# Mutating a minibinder against acyl-CoA thioester hydrolase YciA

Target, YciA: MTTNNAPQGELVLRTLAMPADTNANGDIFGGWLMSQMDMGGAILAKEIAHGRVVTVRVDGMTFLRPVAVGDVVCCYARCVKRGNTSISINIEVWVKKVSSEPIGQRYKATEALFIYVAVDNEGKPRPLPQA

Starting binder: GFFLRVTMNAESELSDEVLRQAFRVRERYREVGSANSPEVRRDLAELRRLVRQLAEEMGDKLRIKLTVRDDQ

Computed backbone of the complex, before any changes:
């Protein structure tokens, strides 16, 4: 089985990791990476909800490998559950090397489950539209 | 300081070129210490040119956000 060699889900977001995103040791800050995953998941969640969503929960965050400055963070999202108002999105982050060797190398760096809730213009939960 | 962020939905050789150029702009800024330097301005212009080229190739399907800020 080699499914770990390919991302699961659709590409929702690609972002270049910059020096501003690093901690004091020069490692990409985990909070920044989580923010990329949240933004990426929200793109898919908004499509499903046909509108505004809010993040209510993050489960099972796993940091498998570090992300370096100059790497491209690629977020792949798939919907794993739809509730009445909630949308569960699994996010895989894959790194692609575009500025450092080996150019073109890809690997899975992080994975987590993000739960979003569809909300109305007043921020109140609302039912999802029919699929 | 100098802030540069590029976020996109594209996955192609040209999109990788855009991202590499964005990194080059940031590295140039680190080398010369000023966002107003001819070197950084030239590299930013090239970045914008590449973004326009990507937009021409993808049309309305492209989602890209380029943020450039130069504050103290």
């Amino acid at each position: 089985m080699t499914t770990n060699n390919a991302p699961q889900g659709e590409l929702v977001l690609r972002t270049l990791a910059m020096p501003a995103d690093t901690n004091a040791n020069g490692d990409i800050f985990g909070g920044w990476l989580m923010s990329q995953m949240d933004m990426g998941g929200a793109i898919l969640a908004k499509e499903i909800a046909h509108g505004r969503v809010v993040t209510v929960r993050v489960d099972g965050m796993t940091f498998l490998r570090p992300v370096a400055v100059g790497d491209v963070v690629c977020c792949y999202a798939r919907c794993v559950k739809r509730g009445n108002t909630s949308i569960s999105i699994n996010i895989e982050v894959w790194v692609k090397k575009v500025s450092s060797e080996p150019i073109g190398q890809r690997y899975k760096a992080t994975e987590a489950l993000f739960i979003y809730v569809a909300v109305d213009n007043e921020g109140k939960p609302r039912p999802l539209p029919q699929a | 300081g100098f802030f540069l962020r590029v976020t996109m939905n594209a996955e192609s050789e040209l999109s990788d070129e855009v991202l590499r150029q964005a990194f080059r702009v940031r590295e140039r800024y680190r080398e010369v210490g000023s966002a107003n330097s001819p070197e950084v301005r030239r590299d930013l212009a090239e970045l914008r040119r590449l973004v326009r080229q990507l937009a021409e190739e993808m049309g309305d399907k492209l989602r890209i956000k380029l943020t450039v800020r130069d504050d103290q």

None of these binders has been made or tested; all structures and binding effects are predictions.

## R5K/R20L

Binder Arg5 forms a salt bridge with target Asp21, and Arg20 rests against target Val98. Is the predicted effect of R5K/R20L on affinity enhancing, neutral or detrimental?

Result: Strongly detrimental. No reliable binding pose emerges. The shorter lysine may reach Asp21 poorly, but either mutation could be responsible.

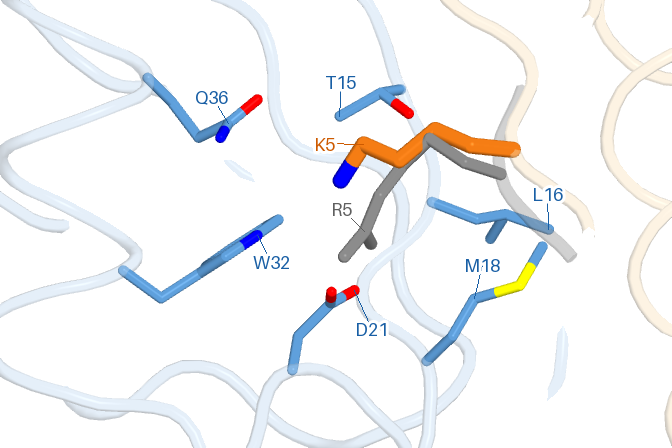
R5K near target Asp21 and Trp32, with the old side chain gray, the new one orange and target residues blue. Only one of the repeated predictions is pictured each time, with dashes for its possible hydrogen bonds; a bond that most other predictions lack is treated as absent in the text.

## A10V/R63K

In the binder's loops, Ala10 hydrogen-bonds through its backbone to target Arg14, while Arg63 makes no lasting contact. True or false: A10V/R63K is predicted to loosen binding.

Result: False; predicted binding is tighter, and this becomes the parent sequence. Val10 keeps the bond, and Lys63 stays unengaged. Binder Glu11 gains a salt bridge to target Lys96 and Arg20 a hydrogen bond to target Val98's backbone, though contacts with target Leu11, Leu13 and Thr15 are lost. The binder may settle differently, but neither mutation can be credited alone.

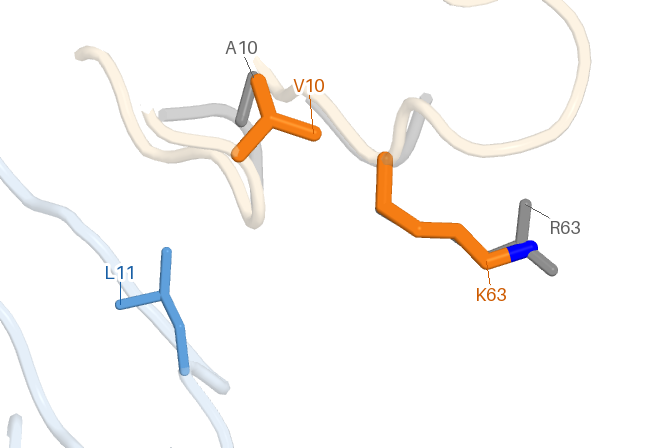
A10V/R63K, with target Leu11.

## E11H/L19I

Binder Glu11 lies against target Arg14 and pairs with target Lys96 and Arg106; Leu19 touches target Val72. What would you expect E11H/L19I to do to binding?

Result: Probably weaken it greatly. The complex cannot be modelled confidently, perhaps because histidine lacks the negative charge that suits this basic patch.

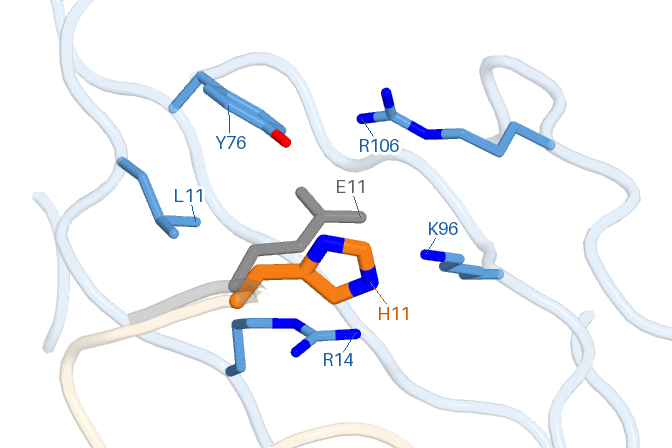
E11H, overlaid on the parent's pose, near target Arg14, Lys96 and Arg106.

## E11R/A22Y

Binder Glu11 faces that basic patch, and Ala22 grazes target Leu16 and Met18. Is E11R/A22Y likely to harm binding?

Result: Yes, severe harm is predicted. No dependable pose is found. Arginine could be repelled by the patch, and tyrosine may crowd the interface.

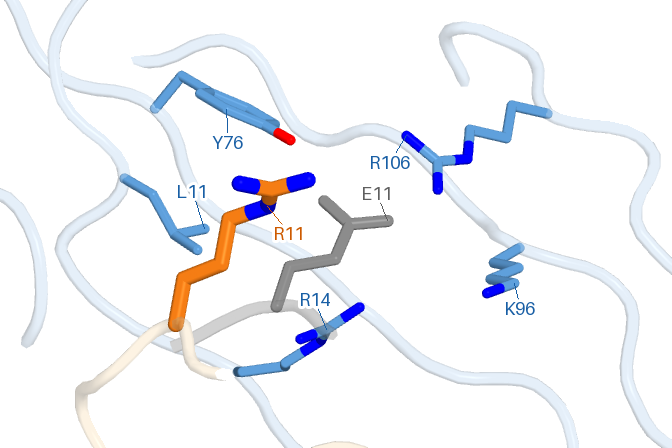
E11R near target Arg14, Lys96 and Arg106.

## L4M/L19Y

Binder Leu4 and Leu19 contact target Met18 and Val72, respectively. How would you classify L4M/L19Y: enhancing, neutral or detrimental?

Result: Detrimental to predicted affinity. Met4 retains its contact, and Tyr19 adds target Arg14 and Leu16, hydrogen-bonding to Arg14's backbone. Binder Phe23 loses Leu16, however, so the new contacts may come at a neighbor's expense.

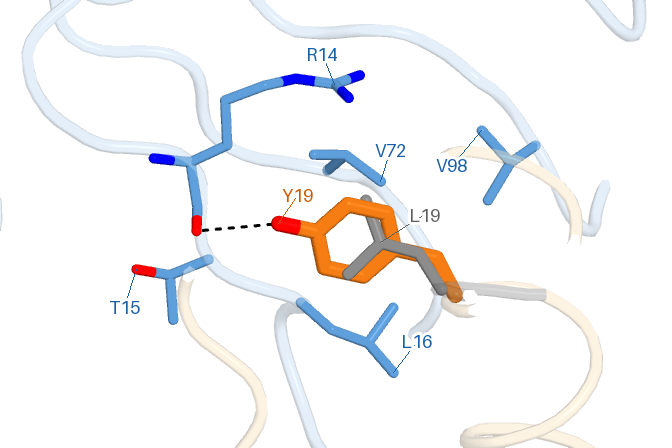
L19Y near target Arg14, Leu16 and Val72.

## N9A/A22V

Binder Asn9 skims target Leu11 and Val12, as Ala22 does target Leu16 and Met18. True or false: N9A/A22V is expected to bind less tightly than the parent sequence.

Result: True, in the prediction. Ala9 settles against target Val12 and Val22 against target Leu16, but binder Val6 loses its backbone pairing with Leu16, and binder Leu4 and Thr7 lose packing. Disturbing this strand seems to outweigh the gains.

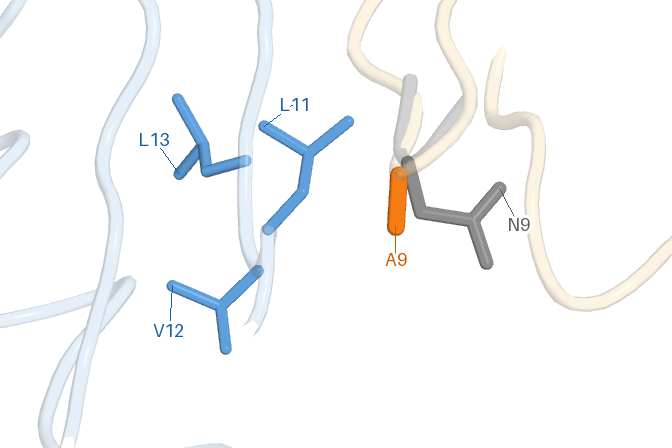
N9A near target Leu11, Val12 and Leu13.

## N9W/D16E

Binder Asn9 is peripheral, whereas Asp16 forms salt bridges with target Arg14 and Lys96 and touches target Val98. What, if anything, should N9W/D16E do to binding?

Result: Predicted binding weakens sharply, with no convincing pose. Glutamate keeps the charge but may be too long, or tryptophan too bulky.

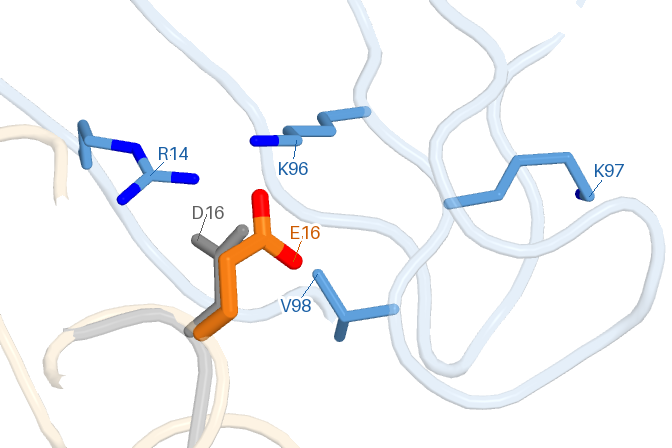
D16E, overlaid on the parent's pose, near target Arg14, Lys96 and Val98.

## E11R/L19P

Binder Glu11 pairs with target Lys96 and Arg106, and Leu19 reaches target Val72 from a helix. Is E11R/L19P likely to be harmful?

Result: Yes, predicted binding is far worse. The binder's placement becomes uncertain, plausibly because the charge is reversed and proline disrupts the helix.

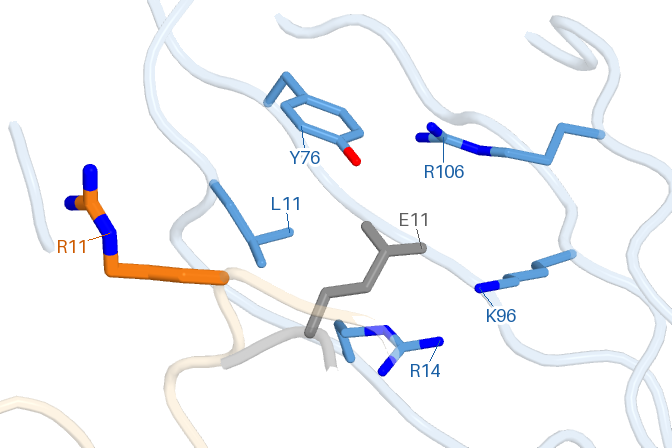
E11R, overlaid on the parent's pose, near target Lys96 and Arg106.

## R5Y/M8W

Binder Arg5 pairs with target Asp21, and Met8 bonds backbone to backbone with target Arg14. Is R5Y/M8W enhancing, neutral or detrimental?

Result: Highly detrimental to computed affinity, leaving no trustworthy pose. Tyrosine cannot form the salt bridge, and tryptophan may not fit beside the paired strands.

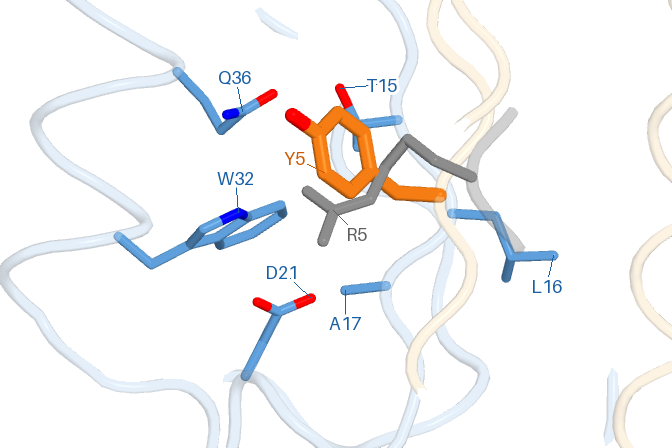
R5Y near target Asp21, Trp32 and Gln36.

## M8F/V10A

Binder Met8 and Val10 both hold target Arg14 through their backbones. True or false: M8F/V10A weakens predicted binding.

Result: True, by a wide margin. No clear pose emerges. Backbone bonds need no particular side chain, so the cause may be phenylalanine's bulk or the return to alanine shifting the loop.

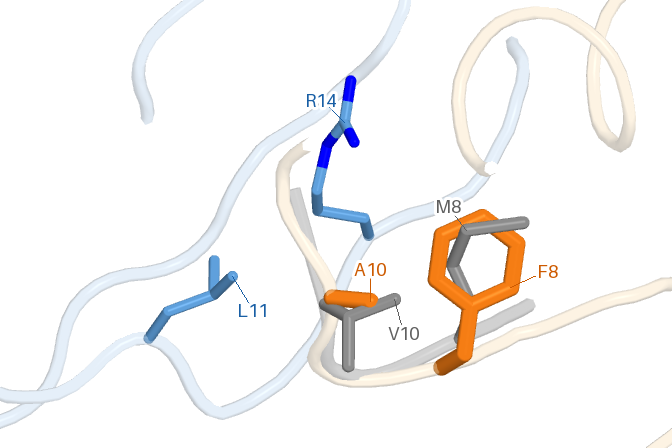
M8F/V10A near target Leu11 and Arg14.

## L4D

Binder Leu4 sits on the strand, against target Met18. What would you expect from L4D?

Result: Much weaker predicted binding. Asp4 hardly reaches Met18, binder Arg5 loses target Asp21, and binder Arg26 loses target Pro19. This single mutation suggests that a carboxylate is a poor substitute for nonpolar packing here.

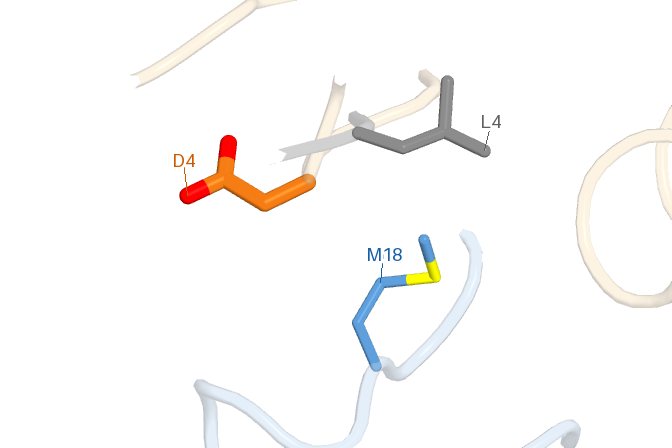
L4D beside target Met18.

## S15D/F23S

On the binder's helix, Ser15 hydrogen-bonds to target Arg14, and Phe23 covers target Leu16, Val69, Gly70 and Ser99. Is S15D/F23S likely to hurt binding?

Result: Yes, a large loss is predicted, and the pose is unresolved. Serine probably leaves the ring's patch uncovered, though Asp15 may contribute.

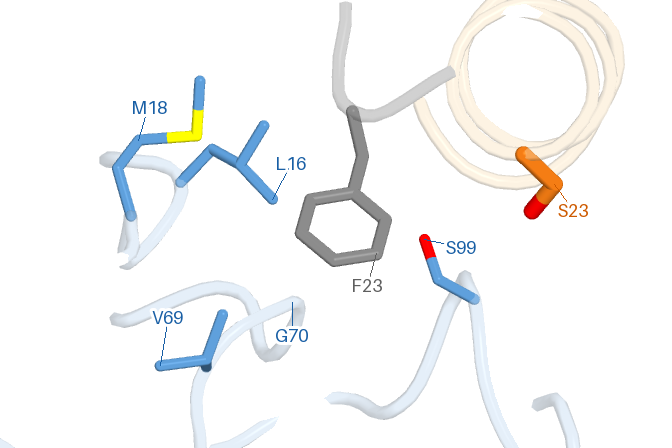
F23S, overlaid on the parent's pose, near target Leu16, Val69 and Ser99.

## R5Y/F23L

Binder Arg5 pairs with target Asp21, while Phe23 spans the patch around target Val69. Classify R5Y/F23L: enhancing, neutral or detrimental?

Result: Very detrimental to predicted affinity. Tyr5 trades the salt bridge for a hydrogen bond to target Gln36, Leu23 keeps only target Leu16, and binder Val6 loses its backbone pairing. Leucine may be too small, although the mutations' effects cannot be separated.

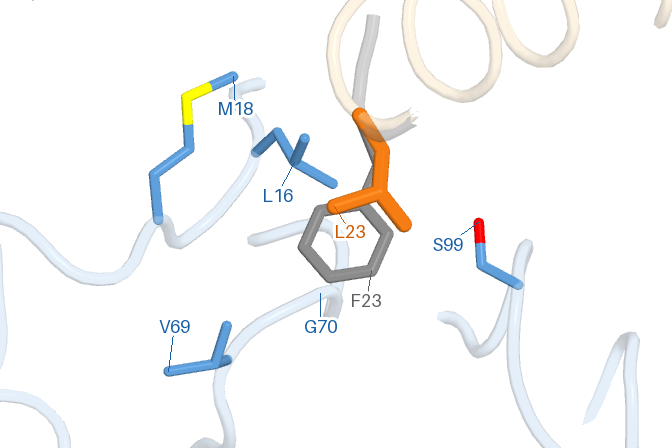
F23L near target Leu16, Val69, Gly70 and Ser99.

## L4E/M8L

Binder Leu4 touches target Met18, and Met8 pairs with target Arg14's backbone. True or false: L4E/M8L is expected to bind less tightly than the parent sequence.

Result: True; modelled binding is far weaker. Leu8 keeps the bond and adds packing against Arg14, but Glu4 only brushes Met18, and binder Val6 unpairs from target Leu16. Given L4D, the acid is the likelier cause.

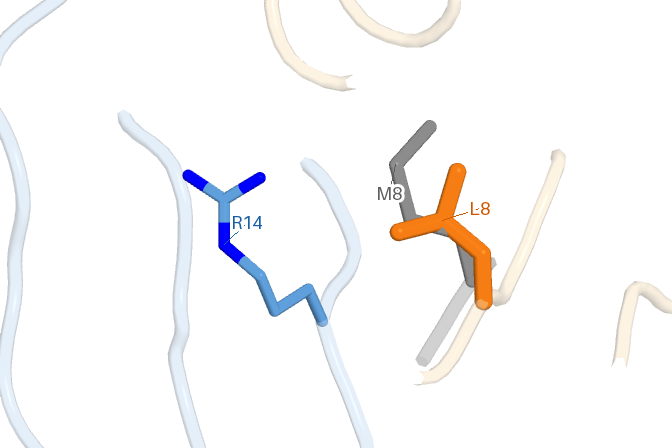
M8L beside target Arg14.

## R26Y/S37A

Binder Arg26 leans from the helix onto target Met18 and Pro19; Ser37, in a binder loop, has no steady partner. What should R26Y/S37A do to binding?

Result: It is predicted to strengthen it, and this design becomes the parent sequence. Tyr26 keeps both contacts, binder Phe23 gains target Met18, and binder Glu11 loses target Arg106. Ala37 remains unengaged. A ring plausibly suits this nonpolar surface, though R26Y is not tried alone.

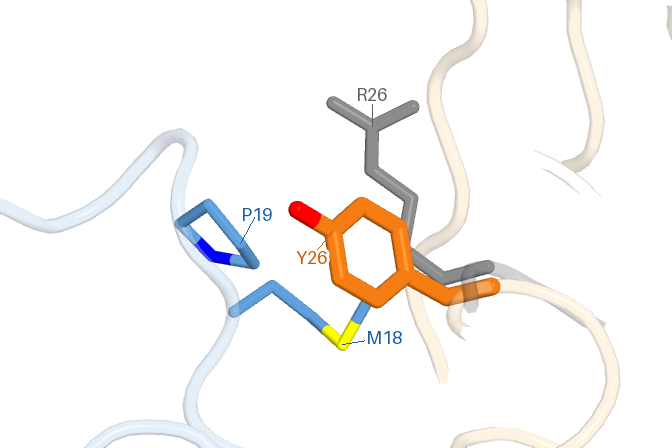
R26Y beside target Met18 and Pro19.

## V6P

Binder Val6 shares a backbone hydrogen bond with target Leu16. Is V6P likely to be harmful?

Result: Yes, predicted binding falls steeply, with no credible pose. Proline lacks a backbone NH and distorts strands, so it probably breaks the pairing.

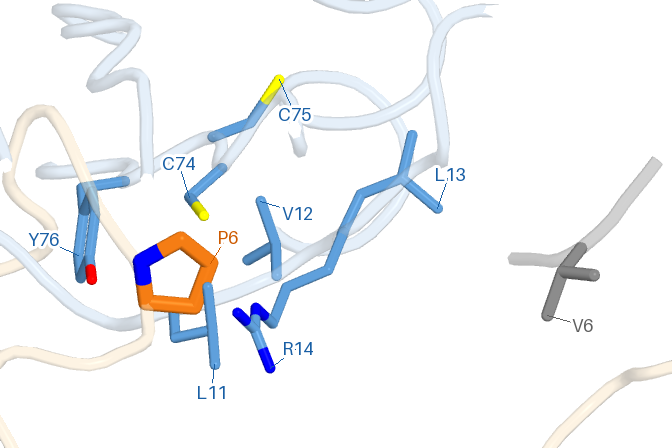
V6P, overlaid on the parent's pose, with target Val12, Leu13, Arg14 and Tyr76.

## L19F

Binder Leu19 contacts target Val72. Is L19F enhancing, neutral or detrimental?

Result: Enhancing for predicted affinity, giving a new parent sequence. Phe19 keeps Val72 and adds target Arg14, Thr15 and Leu16 with no losses elsewhere, apparently filling the space better. The earlier, similar Tyr19 may have been undone by its hydroxyl or by the accompanying L4M.

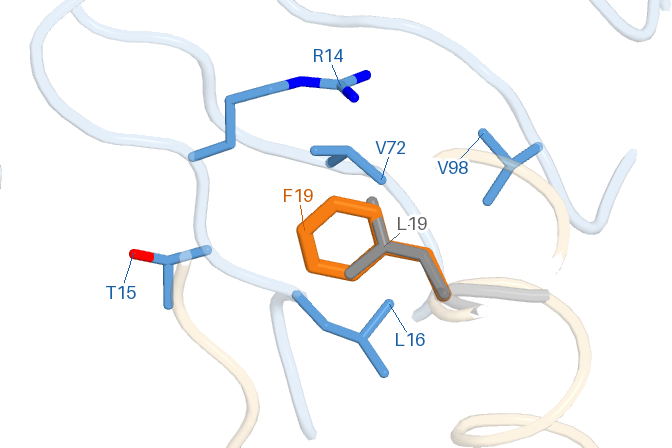
L19F near target Arg14, Thr15, Leu16 and Val72.

## L4F/F19R

Binder Leu4 meets target Met18, and Phe19 nestles among target Arg14, Thr15, Leu16 and Val72. True or false: L4F/F19R loosens predicted binding.

Result: True, greatly. The binder cannot be placed reliably. Arginine would bury a positive charge beside Arg14, and Phe4 may also fit poorly.

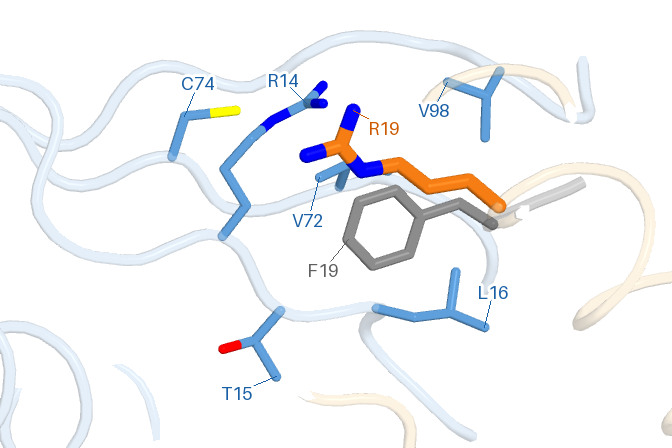
F19R, overlaid on the parent's pose, near target Arg14, Leu16 and Val72.

## What does YciA want from a binder?

The best design carries A10V/L19F/R26Y/S37A/R63K. It has a confidently modelled interface and is predicted to bind far better than the starting binder.

Final sequence: GFFLRVTMNVESELSDEVFRQAFRVYERYREVGSANAPEVRRDLAELRRLVRQLAEEMGDKLKIKLTVRDDQ

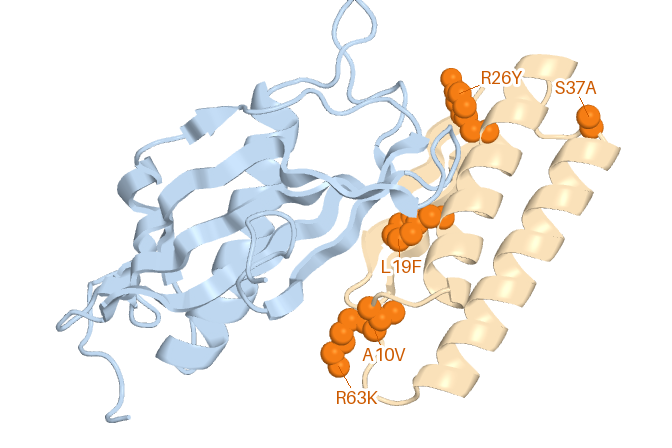
The final complex, with the target pale blue, the binder pale orange and the mutated side chains as orange spheres.

The predictions favor a binder strand whose Val6 and Met8 pair with the backbone of target Leu16 and Arg14, followed by a loop containing Val10. Along that strand, they favor leucine at position 4 against target Met18 and arginine at 5 opposite target Asp21.

On the binder's helix they favor aromatic rings: Phe19 by target Leu16 and Val72, Phe23 across target Leu16, Met18 and Val69, and Tyr26 on target Met18 and Pro19. The binder's acidic Glu11 and Asp16, with polar Ser15, complement target Arg14 and Lys96.

The clearest things to avoid are an acid at binder position 4 and proline at 6. Paired mutations also argue, less directly, against positive charge at 11 or 19, aromatic bulk at 8, a smaller residue at 23, and replacing Arg5.